User: The target is the thiamine biosynthesis protein ThiS from Thermodesulfobacteriota.

Target sequence: MIVKLNGKDAELSGKTTVLGLLESRNLPPESVVVEINMEIIPAENYGSTEINDGDHLEILRFVGGG

Starting minibinder: NPPPSPAEIEMRRALWRRIVDALIEAGGLTMTDEDKAAIDEMIAAFGEATRQQKLAKLDELRARFGGDLGKVLQAFHSYLQ

The two are predicted to dock like this:
């Protein structure tokens, strides 16, 4: 499926959740804010929020300590 | 790739304010009145600005502000890269 990720087309190989996407990109869930289609997704919902074809995702990584 | 309408621009500004609020909450950050004014300056400048103009504005603000506001500015700078 194809989504817009931070303004650029991104191909996802199959059905995935927000958490799955973050894991595949090595992004710690506690270090990001995720927005899908004008809605902020709480971190507690990452594992249950499915990503659909044509979704617009904005992921902002918070620079934090190690 | 038509240019965004005025309504679309305002929706984007509202979204950016919500993202800033989410970053502040997630990081446990504290914003002063001066920091809040800088955030307003950023969002206003982002209106019809190109990606490069947005990056330039962020660099200008990052040179003037640090601390917790600096963390917010860095997140937007990294996102626009």
């Amino acid at each position: 499926m194809i989504v817009k990720l931070n303004g650029k087309d991104a191909e996802l190989s199959g059905k995935t959740t927000v958490l799955g996407l973050l894991e595949s990109r090595n992004l710690p869930p506690e270090s990001v804010v995720v927005e899908i289609n004008m809605e902020i997704i709480p971190a507690e919902n990452y594992g249950s929020t499915e990503i659909n074809d044509g979704d617009h995702l904005e992921i902002l990584r918070f620079v934090g300590g190690g | 790739n038509p240019p965004p309408s005025p309504a679309e621009i305002e929706m984007r500004r509202a979204l950016w304010r919500r993202i800033v609020d989410a970053l502040i909450e997630a990081g446990g950050l504290t914003m002063t009145d001066e920091d809040k004014a800088a955030i307003d300056e950023m969002i206003a400048a982002f209106g019809e600005a190109t990606r490069q103009q947005k990056l330039a504005k962020l660099d200008e603000l990052r040179a003037r502000f640090g601390g917790d506001l600096g963390k917010v500015l860095q997140a937007f700078h990294s996102y626009l890269q």

Every structure and outcome here is a computed prediction, with no binding measured.

Would you keep or drop a design with Leu29Val and Phe76Leu in the binder?

Expert: Drop it; predicted binding suffers. In the starting binder, Phe76 on helix 4 rests against the target's Leu60, while Leu29 lies in a loop with no steady target contact. The variant has no reliable placement on ThiS, and either substitution could be responsible. The start remains the working design.

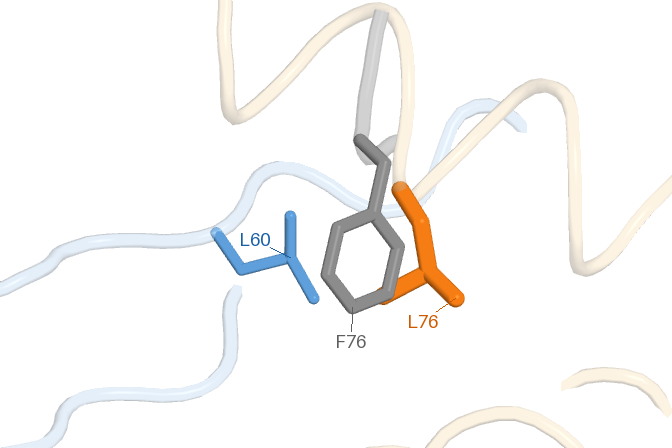
Phe76Leu beside target Leu60, with the old side chain gray, the new one orange and the target's residues blue. Only one of the repeated predictions is pictured each time, with dashes for its possible hydrogen bonds; a bond that most other predictions lack is treated as absent in the text.

User: What is your verdict on Leu29Lys: a help, a hindrance, or neither?

Expert: A predicted hindrance, and the binding mode becomes uncertain. Contacts don't explain this, since the binder's Leu29 has no lasting hold on the target. The leucine may instead support the binder's own fold.

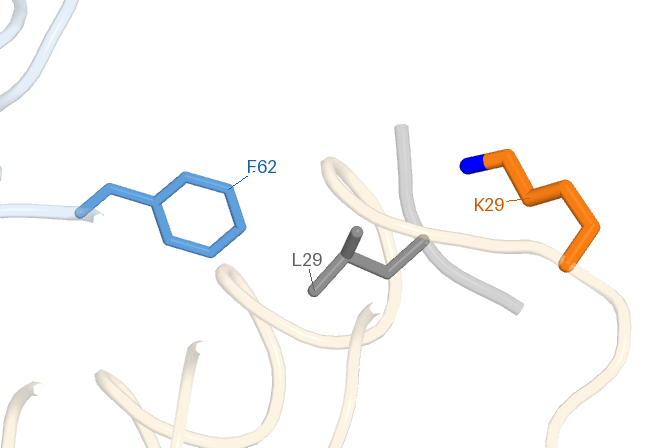
Leu29Lys near target Phe62, with the variant laid onto the earlier design's pose.

User: Do Gln74Met and Phe76Met together damage the interface?

Expert: Yes, binding is expected to suffer. On binder helix 4, Gln74 only grazes target Val63, whereas Phe76 leans on target Leu60. With two methionines, no clear docking emerges. Trading a rigid ring for a flexible chain may cost packing, though neither substitution is isolated.

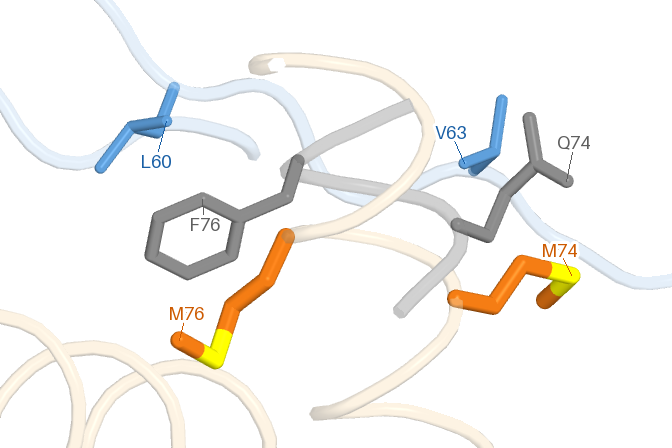
Gln74Met and Phe76Met with target Leu60 and Val63.

User: Would you keep Ala75Thr paired with Phe76Leu?

Expert: Drop the pair; modelled binding weakens. The binder's Ala75 lightly touches target Leu60 and Arg61, next to where its Phe76 packs. Afterward, the complex is too uncertain to read. Threonine is bulkier and less suited to a helix than alanine, which could add to any effect of losing the ring.

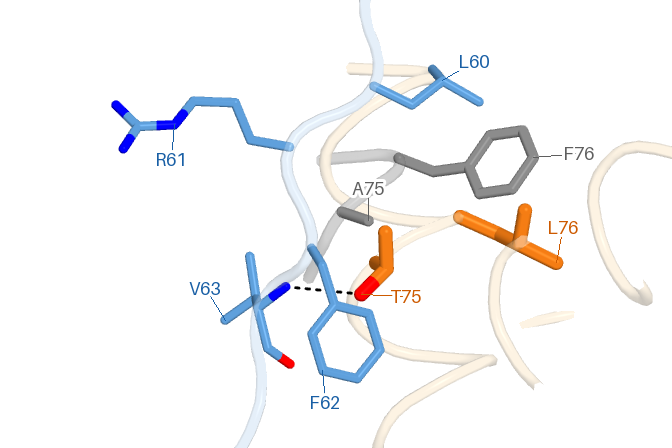
Ala75Thr and Phe76Leu with target Leu60, Arg61, Phe62 and Val63.

User: Is Tyr79Leu a help, a hindrance, or neither?

Expert: A hindrance, by the prediction. Tyr79, on binder helix 4, lies against target Asn6, Glu58 and Leu60, and hydrogen-bonds to that glutamate. Leucine offers neither the broad ring nor a polar group, which may be why this design finds no dependable position.

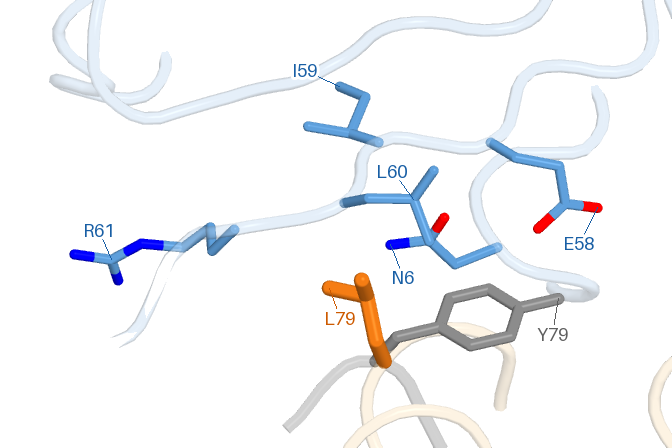
Tyr79Leu with target Asn6, Glu58, Ile59, Leu60 and Arg61.

User: Does combining Lys71Asn with Phe76Val harm the interface?

Expert: Yes, computed binding declines, and the binder's placement is unresolved. Its Lys71, on helix 4, has no regular partner on ThiS. Valine might fall short of target Leu60, which Phe76 reaches, but both new residues also favor helices less, so the cause stays open.

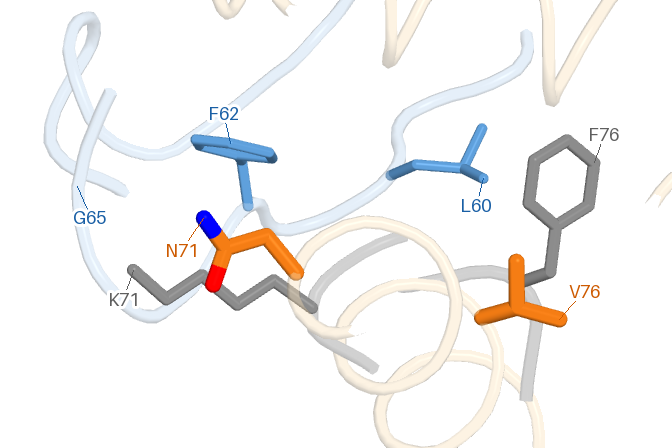
Lys71Asn and Phe76Val with target Leu60, Phe62 and Gly65.

User: And Phe76Leu alone: keep or drop?

Expert: Drop it; binding is predicted to worsen. This substitution is enough by itself to leave the docking in doubt. Leucine is still hydrophobic, so the inference is that the interface, as it stands, benefits from the larger ring against target Leu60.

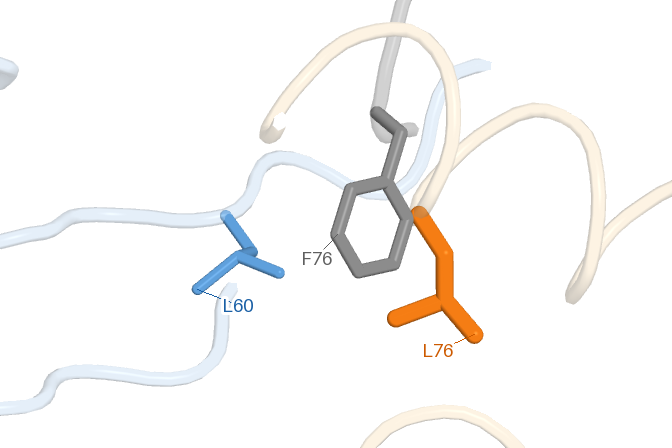
Phe76Leu beside target Leu60.

User: How would you judge Leu23Phe?

Expert: A hindrance to modelled binding. Leu23, on binder helix 1, nestles against target Val33 and Phe62. Phenylalanine suits that nonpolar patch chemically, yet gives no convincing complex. Its wider, flatter shape may not fit the space leucine fills.

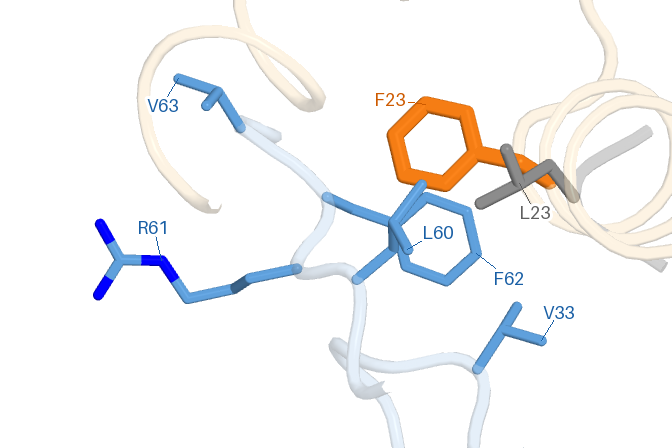
Leu23Phe with target Val33, Leu60, Arg61, Phe62 and Val63.

User: Can you tell me whether Arg18Leu with Phe76Met damages the interface?

Expert: Yes, the prediction is for weaker binding. Arg18, on binder helix 1, hydrogen-bonds to the backbone of target Met38, which a leucine side chain cannot do. The ring facing target Leu60 goes at the same time. The resulting arrangement is unreliable, and the two effects cannot be separated.

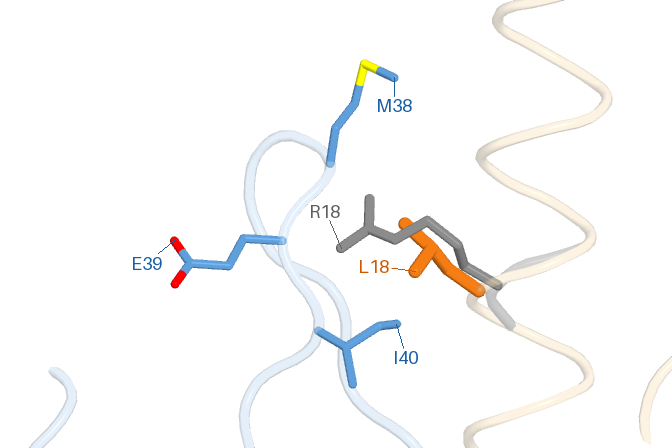
Arg18Leu with target Met38, Glu39 and Ile40.

User: Would you keep the Ala22Gly design or drop it?

Expert: Drop it; expected binding falls. Ala22 sets its methyl group from binder helix 1 against target Val33. Glycine removes that group and tends to loosen helices, and either effect could account for the lack of a well-defined complex.

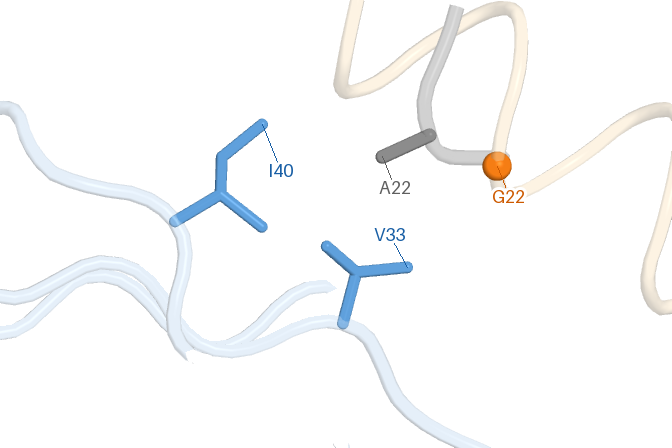
Ala22Gly with target Val33 and Ile40.

User: Does Leu29Ile help, hinder, or do neither?

Expert: It hinders predicted binding, leaving the binder's orientation unsettled. Again, target contacts offer no explanation at this loop position. Isoleucine matches leucine in size and greasiness, so the exact branching may matter within the binder.

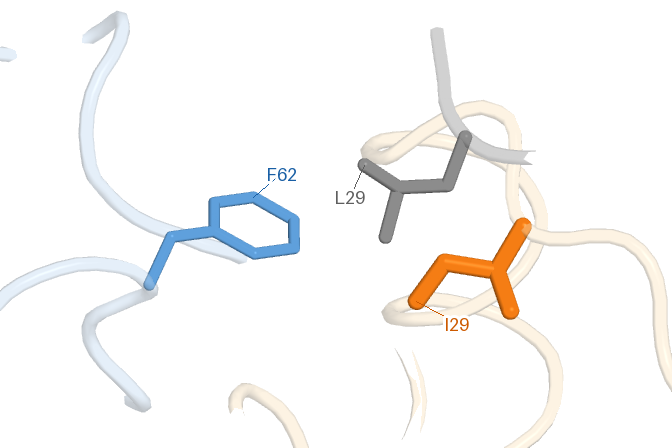
Leu29Ile near target Phe62.

User: Is the interface any worse with Tyr79Phe?

Expert: Yes, modelled binding suffers, with no trustworthy docking. Phenylalanine retains the ring that meets target Asn6, Glu58 and Leu60, and lacks only the hydroxyl. That points to the hydrogen bond with Glu58 as an important part of what the binder's tyrosine provides.

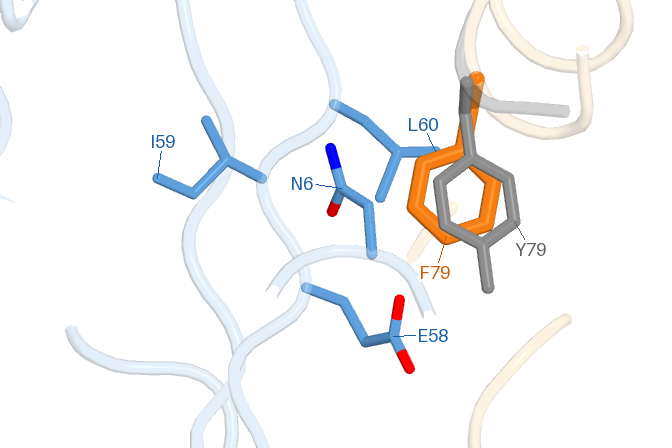
Tyr79Phe with target Asn6, Glu58, Ile59 and Leu60.

User: Should Phe76Ser be kept or dropped?

Expert: Dropped; computed binding is poorer, and the new contacts cannot be assigned. A small polar serine is probably a poor substitute for the binder's phenylalanine against the nonpolar Leu60 on the target's strand.

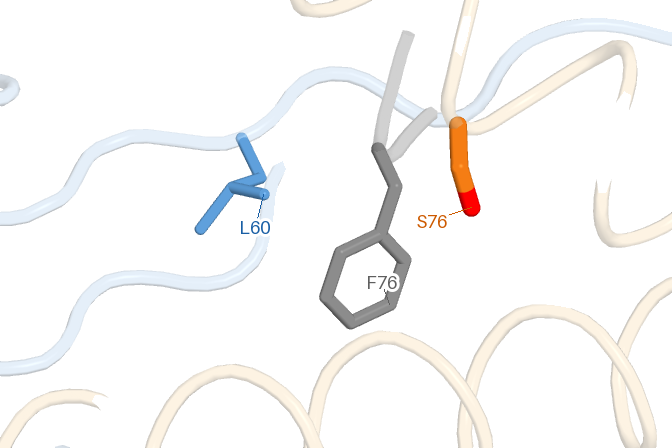
Phe76Ser beside target Leu60.

User: What is your verdict on Leu15Val, Arg18Phe and Leu29Phe together?

Expert: A predicted hindrance, so the start is still the working design. On binder helix 1, Leu15 contacts target Glu35 and Met38, and Arg18 bonds to that methionine's backbone. Valine has less reach, phenylalanine cannot supply the bond, and the binder's loop changes too. With no credible bound structure, none can be singled out.

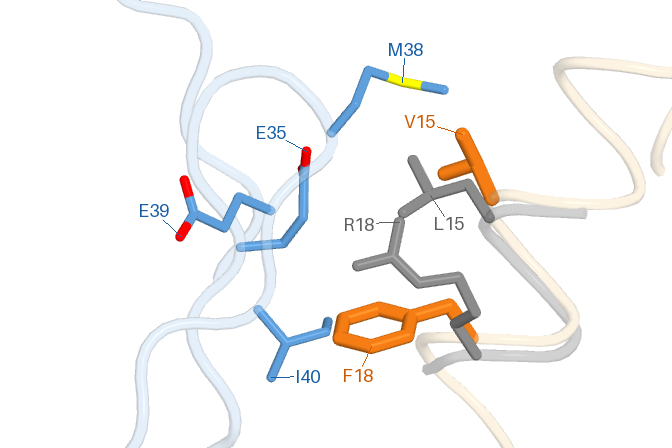
Leu15Val and Arg18Phe with target Glu35, Met38, Glu39 and Ile40, the variant laid onto the earlier design's pose.

User: Does Leu15Arg damage the interface?

Expert: No, it is predicted to benefit binding. Arginine preserves leucine's packing against target Glu35 and Met38 and adds a salt bridge to Glu35. Its long stem appears to do the leucine's job while its positive tip complements the acid. Elsewhere, binder Ala75 comes to rest on target Phe62. This becomes the working design.

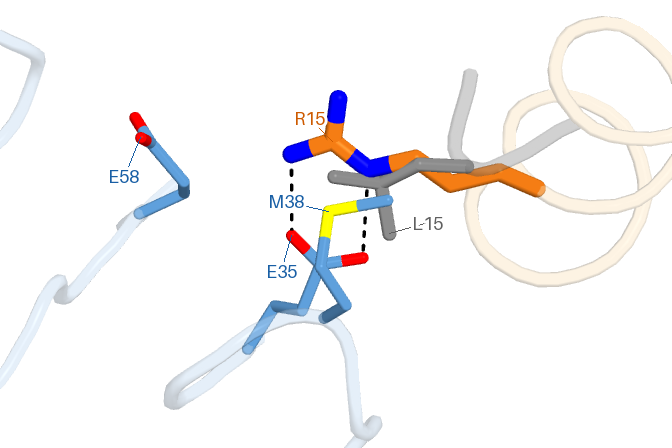
Leu15Arg with target Glu35, Met38 and Glu58.

User: On that background, would you keep or drop Phe76Leu with Ser78Asp?

Expert: Keep both; predicted binding improves, making this the working design. The binder's Leu76 only skims target Leu60, where phenylalanine packs properly. Its Asp78, also on helix 4, brushes target Val63, whereas serine has no steady contact. Binder Ala75 loses its packing against target Phe62.

These contacts don't explain the gain. Phe76Leu alone hurts the starting design, so the difference could come from Asp78, from having Arg15 in place, or both.

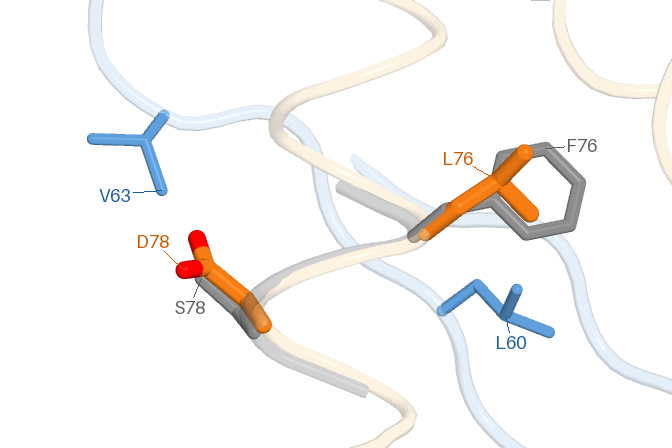
Phe76Leu and Ser78Asp with target Leu60 and Val63.

User: Would you call Tyr79Asn a help, a hindrance, or neither?

Expert: A large hindrance to predicted binding, so the tyrosine stays. Asparagine still hydrogen-bonds to target Glu58 and touches Leu60, and it even adds a bond to target Asn6. What disappears is the ring's packing against Asn6 and Glu58. Together with the leucine and phenylalanine designs, this suggests the position needs both an aromatic surface and a polar tip.

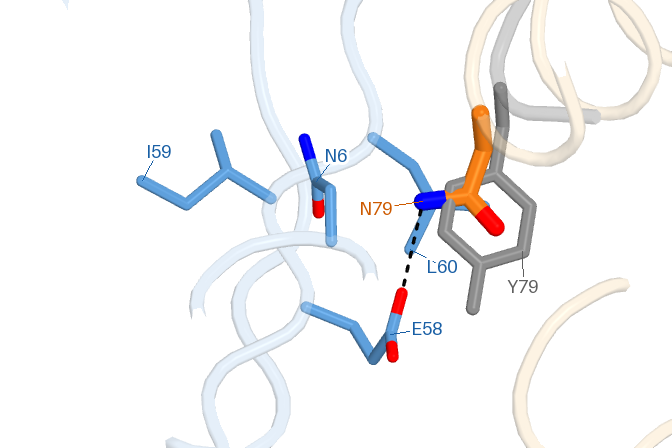
Tyr79Asn with target Asn6, Glu58, Ile59 and Leu60.

User: Do Pro6Ala, Ala26Arg and Arg62Leu together harm the interface?

Expert: No, binding is expected to benefit, and all three enter the working design. Ala26, on binder helix 1, makes only glancing contact with target Glu30, Val32, Val33 and Phe62. Arginine there lies against target Glu30, Val33, Ala43 and Phe62, and hydrogen-bonds to the backbone of Pro29.

Binder positions 6, on helix 1, and 62, on helix 3, have no steady target contact before or after. The arginine's reach is a plausible explanation, but the other two substitutions could contribute through the binder's fold.

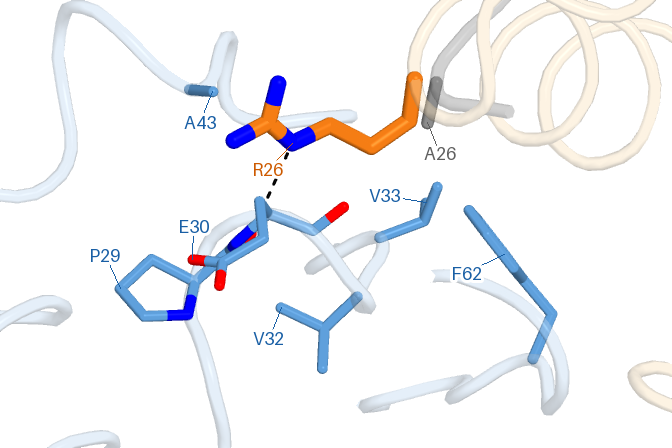
Ala26Arg with target Pro29, Glu30, Val32, Val33, Ala43 and Phe62.

User: Would you keep Gly27Met or drop it?

Expert: Keep it; modelled binding improves. Glycine at this spot on binder helix 1 scarcely meets target Phe62, while methionine packs against it, probably covering more of the nonpolar ring. It may also steady the helix.

Other binder residues adjust. Arg26 gains hydrogen bonds to target Tyr46 and the backbone of Val32 while giving up its packing with Glu30. Binder Arg15 gains packing against target Glu35, and binder Ala22 loses it against target Ile40. The methionine joins the working design.

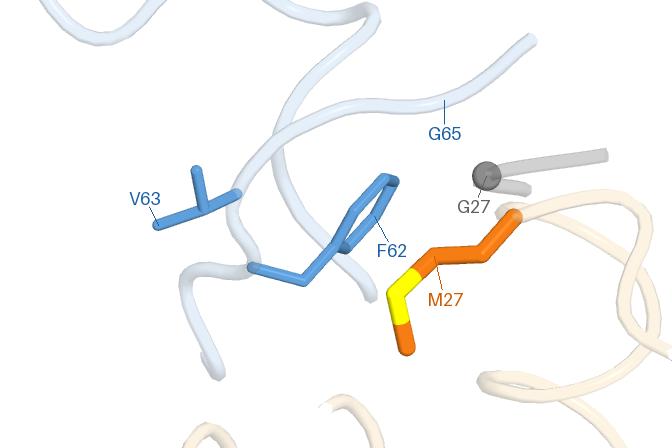
Gly27Met with target Phe62, Val63 and Gly65.

User: Which design comes out best overall?

Expert: The one carrying Pro6Ala, Leu15Arg, Ala26Arg, Gly27Met, Arg62Leu, Phe76Leu and Ser78Asp. Its predicted binding is far better than the start's, and its interface is modelled with confidence.

Final sequence: NPPPSAAEIEMRRARWRRIVDALIERMGLTMTDEDKAAIDEMIAAFGEATRQQKLAKLDELLARFGGDLGKVLQALHDYLQ

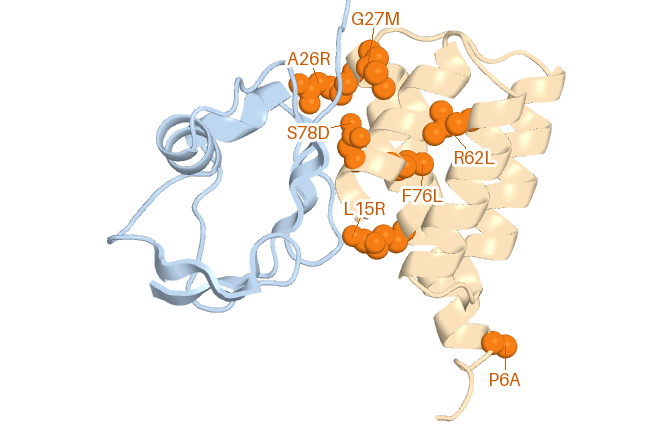
The whole final complex, with the target pale blue, the binder pale orange and side chains that differ from the start as orange spheres.

User: What does this target want from a binder?

Expert: The predictions favor nonpolar side chains over the target's Val33, Leu60 and Phe62. From the binder, Ile19 covers Leu60, Ala22 and Leu23 meet Val33, and Leu23, Met27 and Ala75 gather around Phe62 in the final complex.

Around that patch, they favor long side chains with polar ends. Binder Arg15 pairs with target Glu35, and binder Arg18 bonds to the backbone of target Met38. Binder Arg26 reaches the target's Tyr46 and its backbone at Pro29 and Val32. Binder Tyr79 sets its ring against target Glu58 and Leu60 while hydrogen-bonding to the glutamate.

In the binder, the predictions argue against glycine at 22, phenylalanine at 23, and giving up either the ring or the hydroxyl at 79. They also favor retaining Leu29, despite its lack of steady target contact. Position 76 depends on context: every design that replaces its phenylalanine on the starting background fares worse, yet leucine is accommodated alongside Arg15 and Asp78.